Designing a helical minibinder for a bacterial acyl-CoA-binding protein

A binder that covers a protein surface must bury greasy side chains without stranding the polar groups beside them. This site, on an acyl-CoA-binding protein from Bacteroidota, posed that problem across helices and loops where aromatic and aliphatic residues lay among lysines, asparagines and acids. Every structure and binding outcome described here was predicted by computation, and none came from an assay.

The target sequence was: MTIEEQFEIAKQKILTLEEKPGNETMLELYRFNKQAIVGDLNIDPPKMFDFVAAAKYNAWKSVTGMSREEAMSKYINLVETLTENKRKMY

The starting binder, with 94 residues and three helices, was: DELEEEKELFELFRRLREAYKRYKEAKGTPEGEEAKEEEREAFKEFVRQQAEVIGKPPPEDVSDEDAQIFMAYIDQHGDELEEKMRERLRELAQ

Predicted starting complex, target first:
């Protein structure tokens, strides 16, 4: 199974989780996904006081230089951690 | 006009941070559930007021994911953001 296939499976798995990931985890998933799909930050900074856009911009900017494969791997590992923690609760 | 709009945005931002703080402190309790709902409402008001300040139409709905990303961001950078807003308000008041 390729890393691309594992990455797509991880993205589908997130959609089916009974309990939503926490805020920080969602930020991490967002930035790794964006880096994996698009690559380095390539847009202008948002307008002053566009705080929602700024949050996404800064999260994406923070992973500038991370390779596509590394971004996919980090995303996959994060999703595996979410599902493994749920399993251990039993 | 501009001053009043940005003062309202600042007040909503502070209310949002306080609601989130109460949610985190009381998570898993009835008080935490109440704070979560207050956070949700404050976030909607904040986004609408933000759209007014930046001159964009407000989005009809903000996704849960975007809300979570933003809340993580202000948890990390909220003090810096408040200081920037306070500075801006002082400039407008001159």
């Amino acid at each position: 199974m390729t890393i691309e296939e594992q990455f797509e499976i991880a993205k589908q798995k997130i959609l089916t989780l009974e309990e939503k990931p926490g805020n920080e985890t969602m930020l991490e998933l967002y930035r790794f996904n964006k880096q994996a799909i698009v690559g380095d930050l390539n847009i202008d900074p948002p307008k002053m006081f566009d705080f929602v856009a700024a949050a996404k911009y800064n999260a994406w900017k923070s992973v500038t230089g991370m390779s596509r494969e590394e971004a996919m791997s980090k995303y996959i590992n994060l999703v595996e951690t979410l599902t493994e923690n749920k399993r251990k609760m039993y | 006009d501009e001053l009043e709009e940005e003062k309202e945005l600042f007040e909503l931002f502070r209310r949002l941070r306080e609601a989130y703080k109460r949610y985190k402190e009381a998570k898993g309790t009835p008080e935490g559930e109440e704070a979560k709902e207050e956070e949700r409402e404050a976030f909607k008001e904040f986004v609408r007021q933000q759209a007014e300040v930046i001159g964009k139409p407000p989005p009809e709905d903000v996704s849960d994911e975007d809300a979570q990303i933003f809340m993580a961001y202000i948890d990390q950078h909220g003090d810096e953001l408040e200081e920037k807003m306070r500075e801006r308000l002082r400039e407008l008041a001159q």

Each step mutated the current lead, initially this starting design, and was compared with it.

The first step, Glu6Gln with Glu65Leu, gave a predicted gain and became the current lead. On the binder's first helix, Gln6 only grazed the target's Phe49, where glutamate had packed. On the third helix, Leu65 kept the contact with the target's Met26. Both mutations removed a charge beside a hydrophobic residue, so either could have helped.

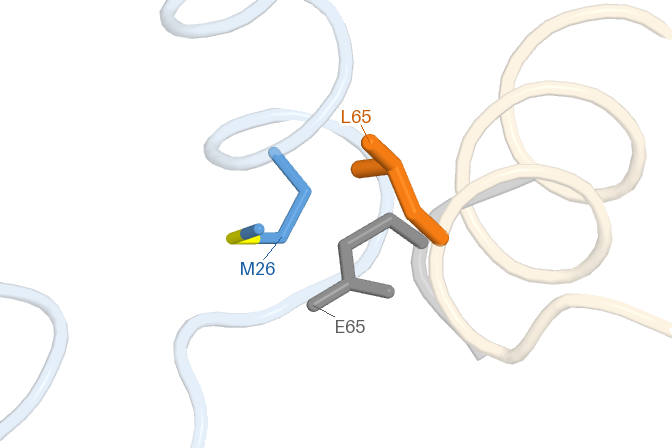
Glu65Leu beside the target's Met26, with the old side chain gray, the new one orange and target residues blue. Dashes in these pictures mark polar contacts in a single prediction; the description keeps to bonds found in a majority of the models.

Gln68Ser with Ala72Asp, both on the third helix, made the modelled interaction much weaker. Gln68 had hydrogen-bonded to the target's Asn23 and Pro21 backbone; serine kept the Asn23 bond but traded Pro21 for Lys20. Asp72 lay against the target's Asn23 and Leu27 as alanine had, and placing a carboxylate against leucine may have been costly.

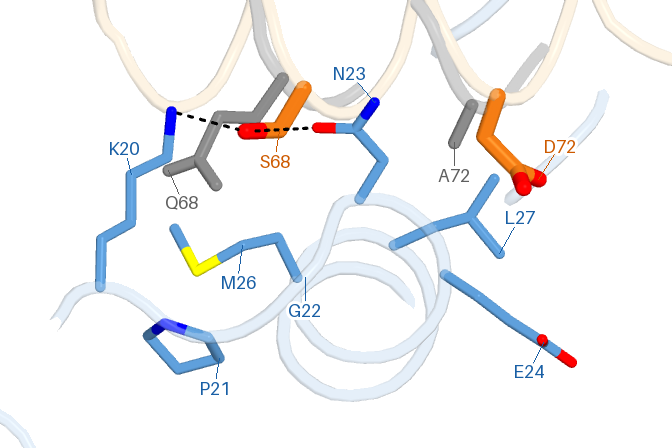
Gln68Ser and Ala72Asp near the target's Lys20, Pro21, Asn23 and Leu27.

Phe10Leu and Asp64Glu brought a predicted gain, and both were carried forward. Neither residue at binder position 10 made steady target contact, while Glu64, on the third helix, merely brushed the target's Lys20, with which aspartate had formed a salt bridge. The contacts did not explain the improvement.

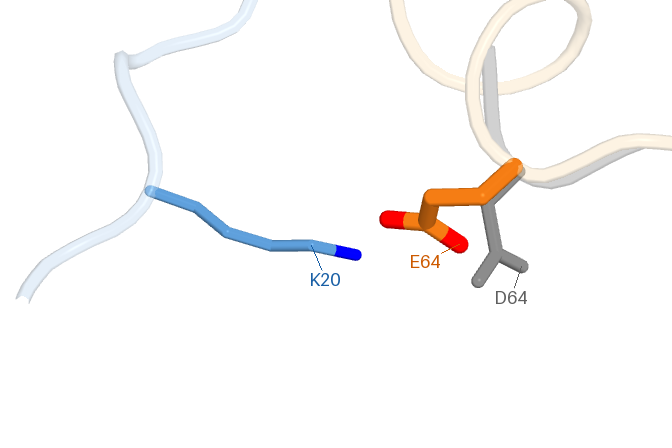
Asp64Glu beside the target's Lys20.

A large predicted loss followed Phe43Asp, Asp66Tyr and Ile69Leu. No reliable bound arrangement emerged, leaving only the old contacts to reason from. Phe43, on the second helix, had covered the target's Val52; Asp66 had paired with its Lys56; and Ile69 had nestled among its Leu27, Tyr30, Ala55 and Lys56. Losing a hydrophobic contact and a charge partner together could account for the result.

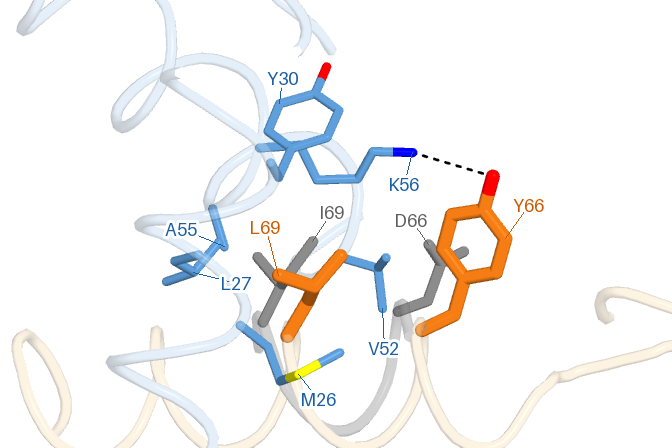
Ile69Leu and Asp66Tyr near the target's Leu27, Tyr30, Val52 and Lys56.

With Phe70Met and Tyr73Gln, the modelled interaction weakened sharply. Met70 retained the target's Val52 but lost Phe51, and Gln73 touched the target's Phe51 and Ala55 but gave up Asn58. The binder's Gln50 also lost its hydrogen bond to the target's Asp50. Two flexible chains probably supported the third helix's interface less well than two rings.

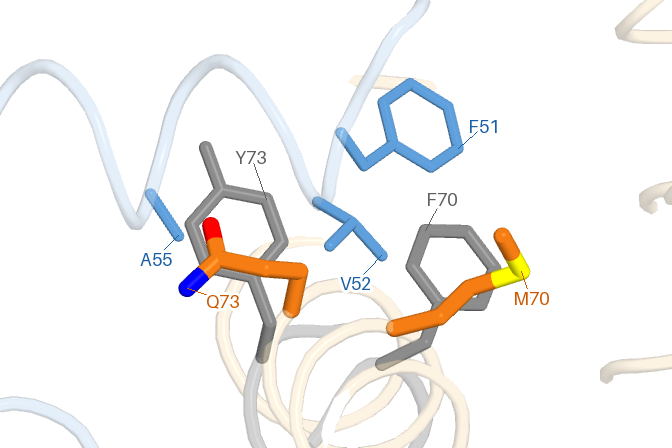
Tyr73Gln and Phe70Met near the target's Phe51, Val52 and Ala55, with the old binder laid onto the new pose.

Ile69Phe with Tyr73Leu produced a large predicted loss, and the binder could not be placed reliably. Phenylalanine may have crowded the space isoleucine filled, while leucine lacked the flat ring that had rested on the target's Ala55 and Asn58.

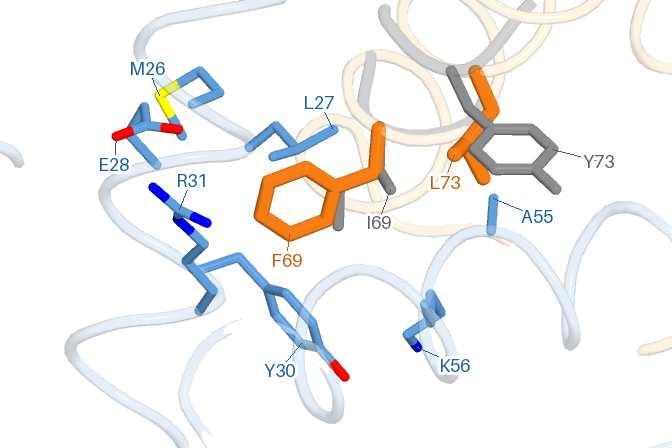
Ile69Phe and Tyr73Leu, laid onto the earlier pose near the target's Leu27, Tyr30, Ala55 and Lys56.

Next came Phe46Trp and Gln50Phe on the second helix, and the modelled interaction was far weaker, its geometry uncertain. Phe46 had leaned on the target's Phe51. Gln50 had hydrogen-bonded to the target's Asp50 and the backbone of Phe51 and Val52. A phenyl ring cannot make those bonds, and either enlarged side chain might have obstructed this approach.

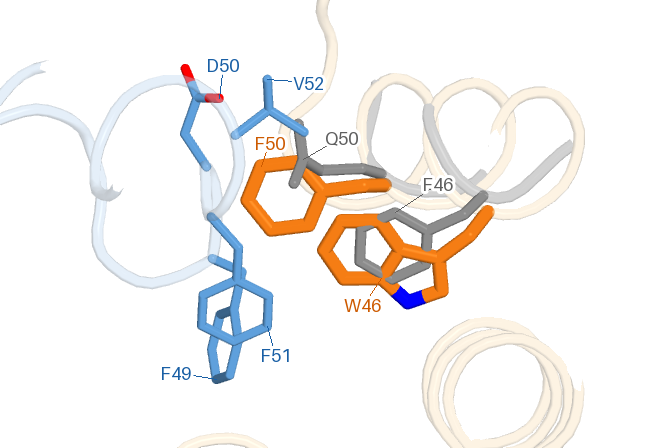
Gln50Phe and Phe46Trp, laid onto the earlier pose beside the target's Phe49, Asp50, Phe51 and Val52.

Leu9Phe, Tyr73Phe and Leu81Ile together caused a large predicted loss, again without a dependable complex. In the current lead, Leu9 skimmed the target's Phe51, Leu81 packed against it, and Tyr73 hydrogen-bonded to the target's Asn58. This step alone could not distinguish altered packing from the missing hydroxyl.

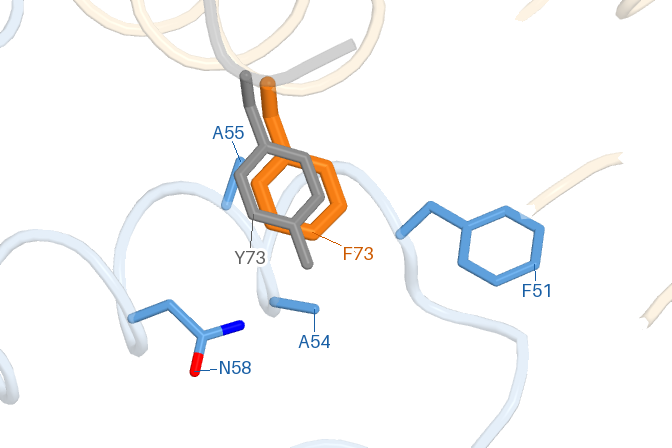
Tyr73Phe, laid onto the earlier pose near the target's Phe51, Ala55 and Asn58.

Lys56Arg with Tyr73Phe left the modelled interaction essentially unchanged, and the current lead stayed. Arg56, in a binder loop, preserved the salt bridge to the target's Asp50. Phe73 still rested on the target's Ala55 and Asn58 without the hydrogen bond. The hydroxyl thus seemed dispensable, shifting suspicion for the previous loss toward Leu9Phe or Leu81Ile.

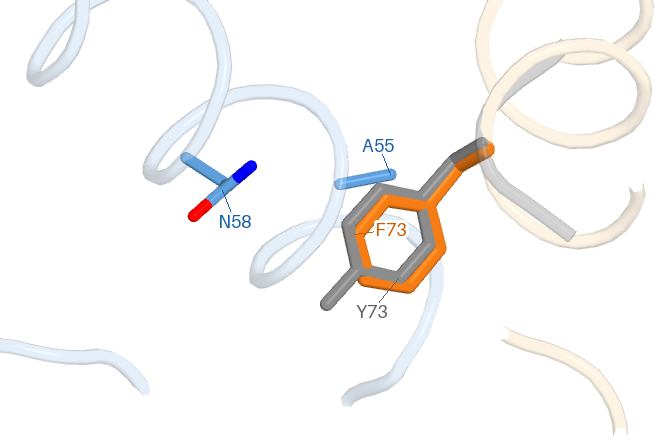
Tyr73Phe beside the target's Ala55 and Asn58.

The combination of Tyr20Phe, Leu65Trp and Arg88Tyr led to a large predicted loss. Binder position 20 remained marginal to the target's Asn23, Trp65 still met its Met26, and Tyr88 added its Met48 to the existing Phe49 contact. However, the binder's Ile69 lost the target's Leu27, hinting that added bulk had shifted the third helix.

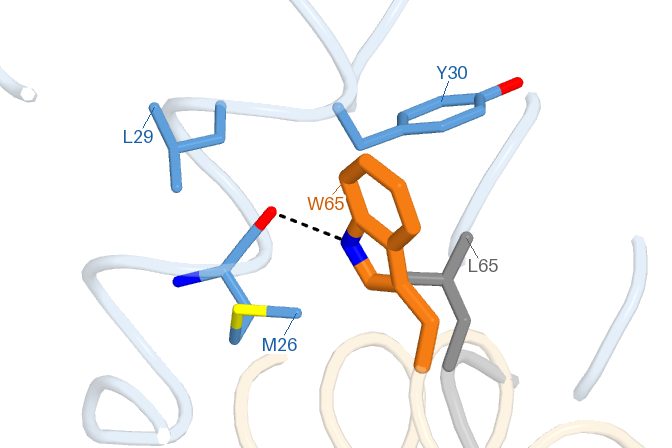
Leu65Trp near the target's Met26, Leu29 and Tyr30.

Gln50Ile, Ala72Phe and Lys84Asp greatly weakened the modelled interaction and left the binder's placement unresolved. Isoleucine could not reproduce Gln50's hydrogen bonds, and phenylalanine may have been too large where alanine had met the target's Asn23 and Leu27. Lys84 had made only glancing contact with the target's Phe49 and Phe51.

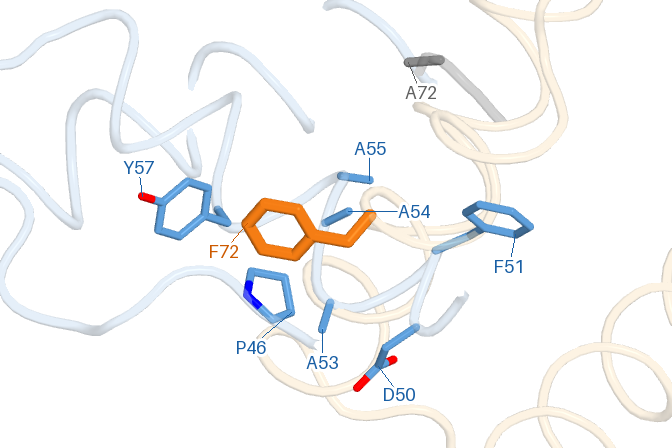
Ala72Phe, laid onto the earlier pose, with the target's Asp50, Phe51, Ala54 and Tyr57 among the residues drawn.

Gln50Val with Leu65Thr also gave a large predicted loss. Val50 touched the target's Phe51 but made none of glutamine's hydrogen bonds, and the binder's Val53 and Ile54 lost contacts with the target's Lys47, Phe49 and Asp50. Thr65 remained on the target's Met26. This suggested that Gln50 helped hold the second helix against the target loop, though threonine may have contributed to the loss.

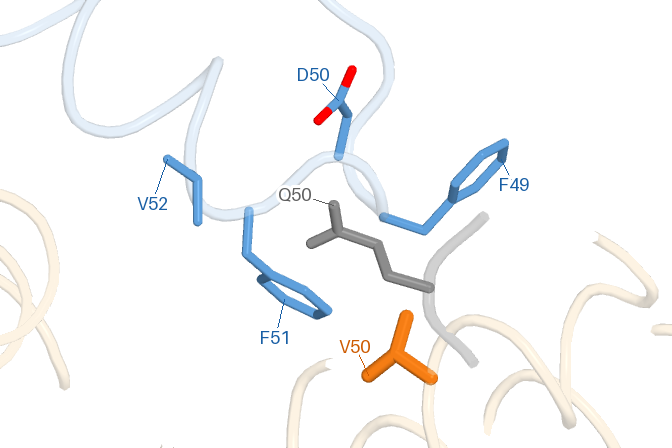
Gln50Val beside the target's Phe49, Asp50, Phe51 and Val52.

The modelled interaction fell steeply with Arg40Ser, Gln68Tyr and Ile69Leu. Ser40 lost arginine's faint contact with the target's Asn23. Tyr68 packed against the target's Lys20 and Met26 without glutamine's hydrogen bonds, and Leu69 no longer reached its Ala55. The binder's Glu64 formed a salt bridge to the target's Lys20, which apparently could not compensate.

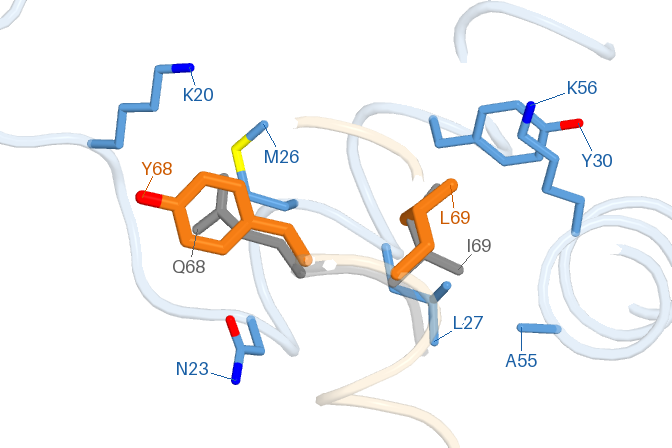
Ile69Leu and Gln68Tyr near the target's Lys20, Asn23, Met26 and Ala55.

Gln50Met with Glu64Lys meant a large predicted loss and no trustworthy bound structure. Methionine resembles glutamine in length but lacks its amide, so it probably left the target loop without a polar partner. Lys64 may also have been repelled by the target's Lys20.

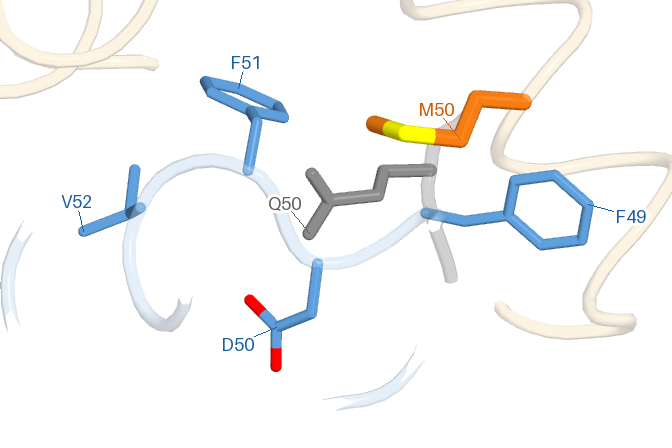
Gln50Met with the target's Phe49, Asp50, Phe51 and Val52.

After Gln50Tyr, Glu64Ala and Arg88Leu, the modelled interaction was much weaker and the binding arrangement unclear. Tyrosine can hydrogen-bond, but its distant hydroxyl was unlikely to occupy the amide's place. The other mutations removed an acid near the target's Lys20 and shortened a side chain that had covered its Phe49.

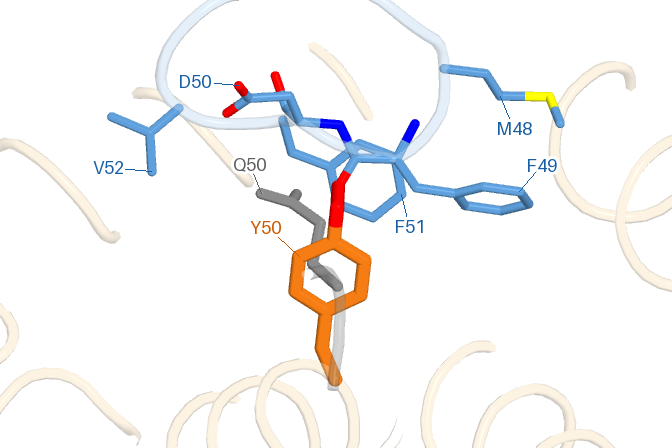
Gln50Tyr with the target's Met48, Phe49, Asp50, Phe51 and Val52.

Phe46Ala and Asp66Glu yielded a large predicted loss. Glu66 kept the salt bridge to the target's Lys56, but Ala46 no longer reached its Phe51. The binder's Leu9 and Phe13 now packed against that ring, while Gln50 lost its bond to the target's Val52 backbone. A cavity left by the missing phenylalanine may have rearranged the interface.

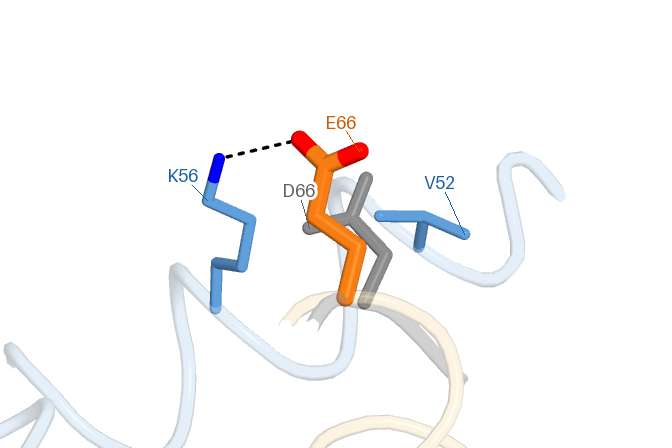
Asp66Glu near the target's Val52 and Lys56.

Lys36Phe, Ala72Val and Asp75Glu made the modelled interaction stronger, and this variant became the current lead. Val72 added the target's Glu24 to alanine's Asn23 and Leu27 contacts, plausibly filling spare room without a charge or a bulky ring. Phe36 just brushed the target's Lys20, and binder position 75 still had no steady contact. Elsewhere, the binder's Glu64 formed a salt bridge to that lysine and Arg40 came near it, while Phe46 loosened from the target's Phe51 and Tyr73 lost its hydrogen bond. No single mutation could be credited.

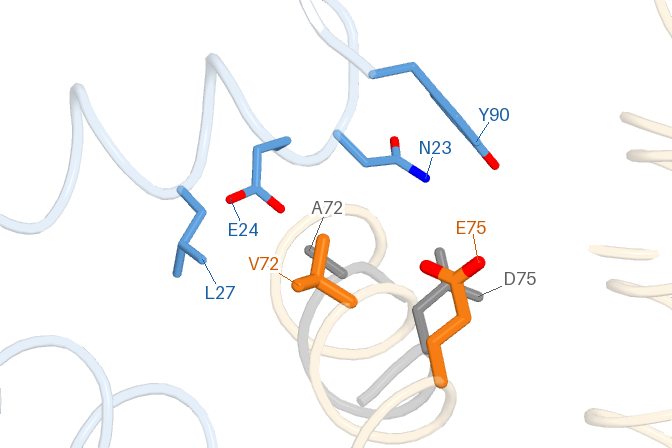
Ala72Val and Asp75Glu with the target's Asn23, Glu24, Leu27 and Tyr90.

Arg40Gln, Phe46Ile and Glu64Tyr resulted in a large predicted loss, with no convincing placement. Glutamine removed a positive charge near the target's Lys20, but tyrosine removed the salt bridge to it. Phe46 had only lightly touched the target's Phe51 and Val52, so any harm from isoleucine might have arisen within the binder's own packing.

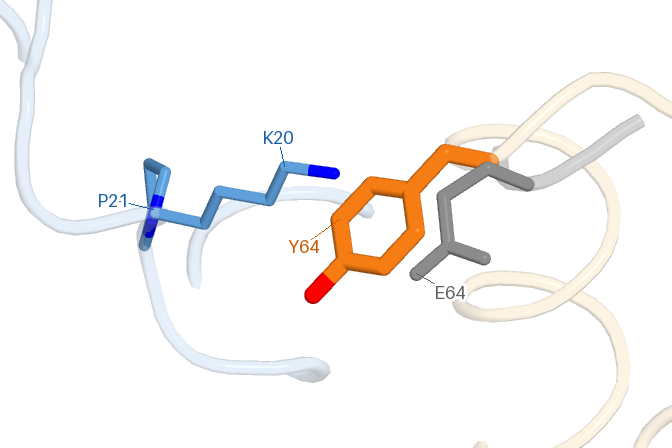
Glu64Tyr near the target's Lys20 and Pro21.

With Tyr20Leu and Ile69Phe, the modelled interaction became far weaker. Leu20 lost a slight contact with the target's Asn23. Phe69 reached the target's Met26 instead of Ala55, and the binder's Leu65 lost its hold on that methionine. As with leucine earlier, the replacement seemed to fit less well than isoleucine.

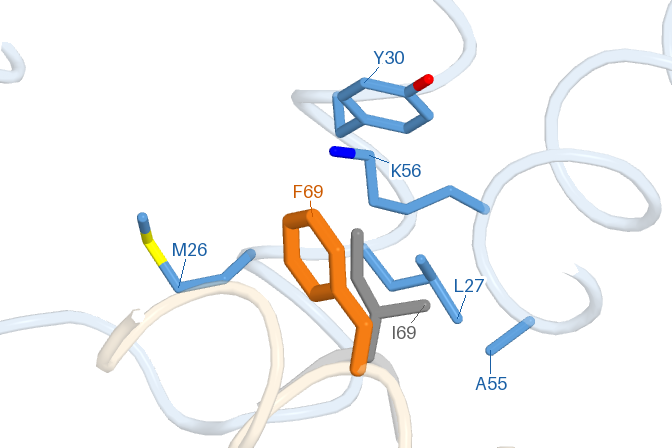
Ile69Phe among the target's Met26, Leu27, Tyr30, Ala55 and Lys56.

The best design overall carried Glu6Gln, Phe10Leu, Lys36Phe, Asp64Glu, Glu65Leu, Ala72Val and Asp75Glu. It showed a large predicted gain over the start, with a confidently modelled interface.

Its sequence was: DELEEQKELLELFRRLREAYKRYKEAKGTPEGEEAFEEEREAFKEFVRQQAEVIGKPPPEDVSELDAQIFMVYIEQHGDELEEKMRERLRELAQ

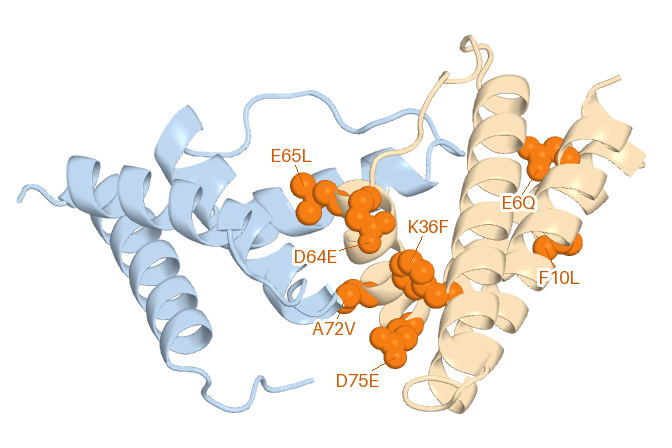
The final complex, with the target pale blue, the binder pale orange and side chains that differ from the start as orange spheres.

Although mutations always came in groups, the predictions favored a consistent pattern. The target's Phe49, Phe51 and Val52 suited a largely hydrophobic cover from binder residues Phe43, Val53, Ile54, Phe70, Leu81 and Met85, with Phe46 retained nearby. Along the third helix, they favored leucine at 65 over the target's Met26, isoleucine at 69 between its Leu27 and Ala55, a small nonpolar residue such as valine at 72, and an aromatic ring at 73, hydroxyl optional.

For the polar contacts, the predictions favored glutamines at binder positions 50 and 68, both bonding to target backbone, acids at 64 and 66 facing the target's Lys20 and Lys56, and a basic residue at 56 facing its Asp50. They argued against replacing either glutamine, putting a charge at 72, or introducing large rings at 65, 69 or 72.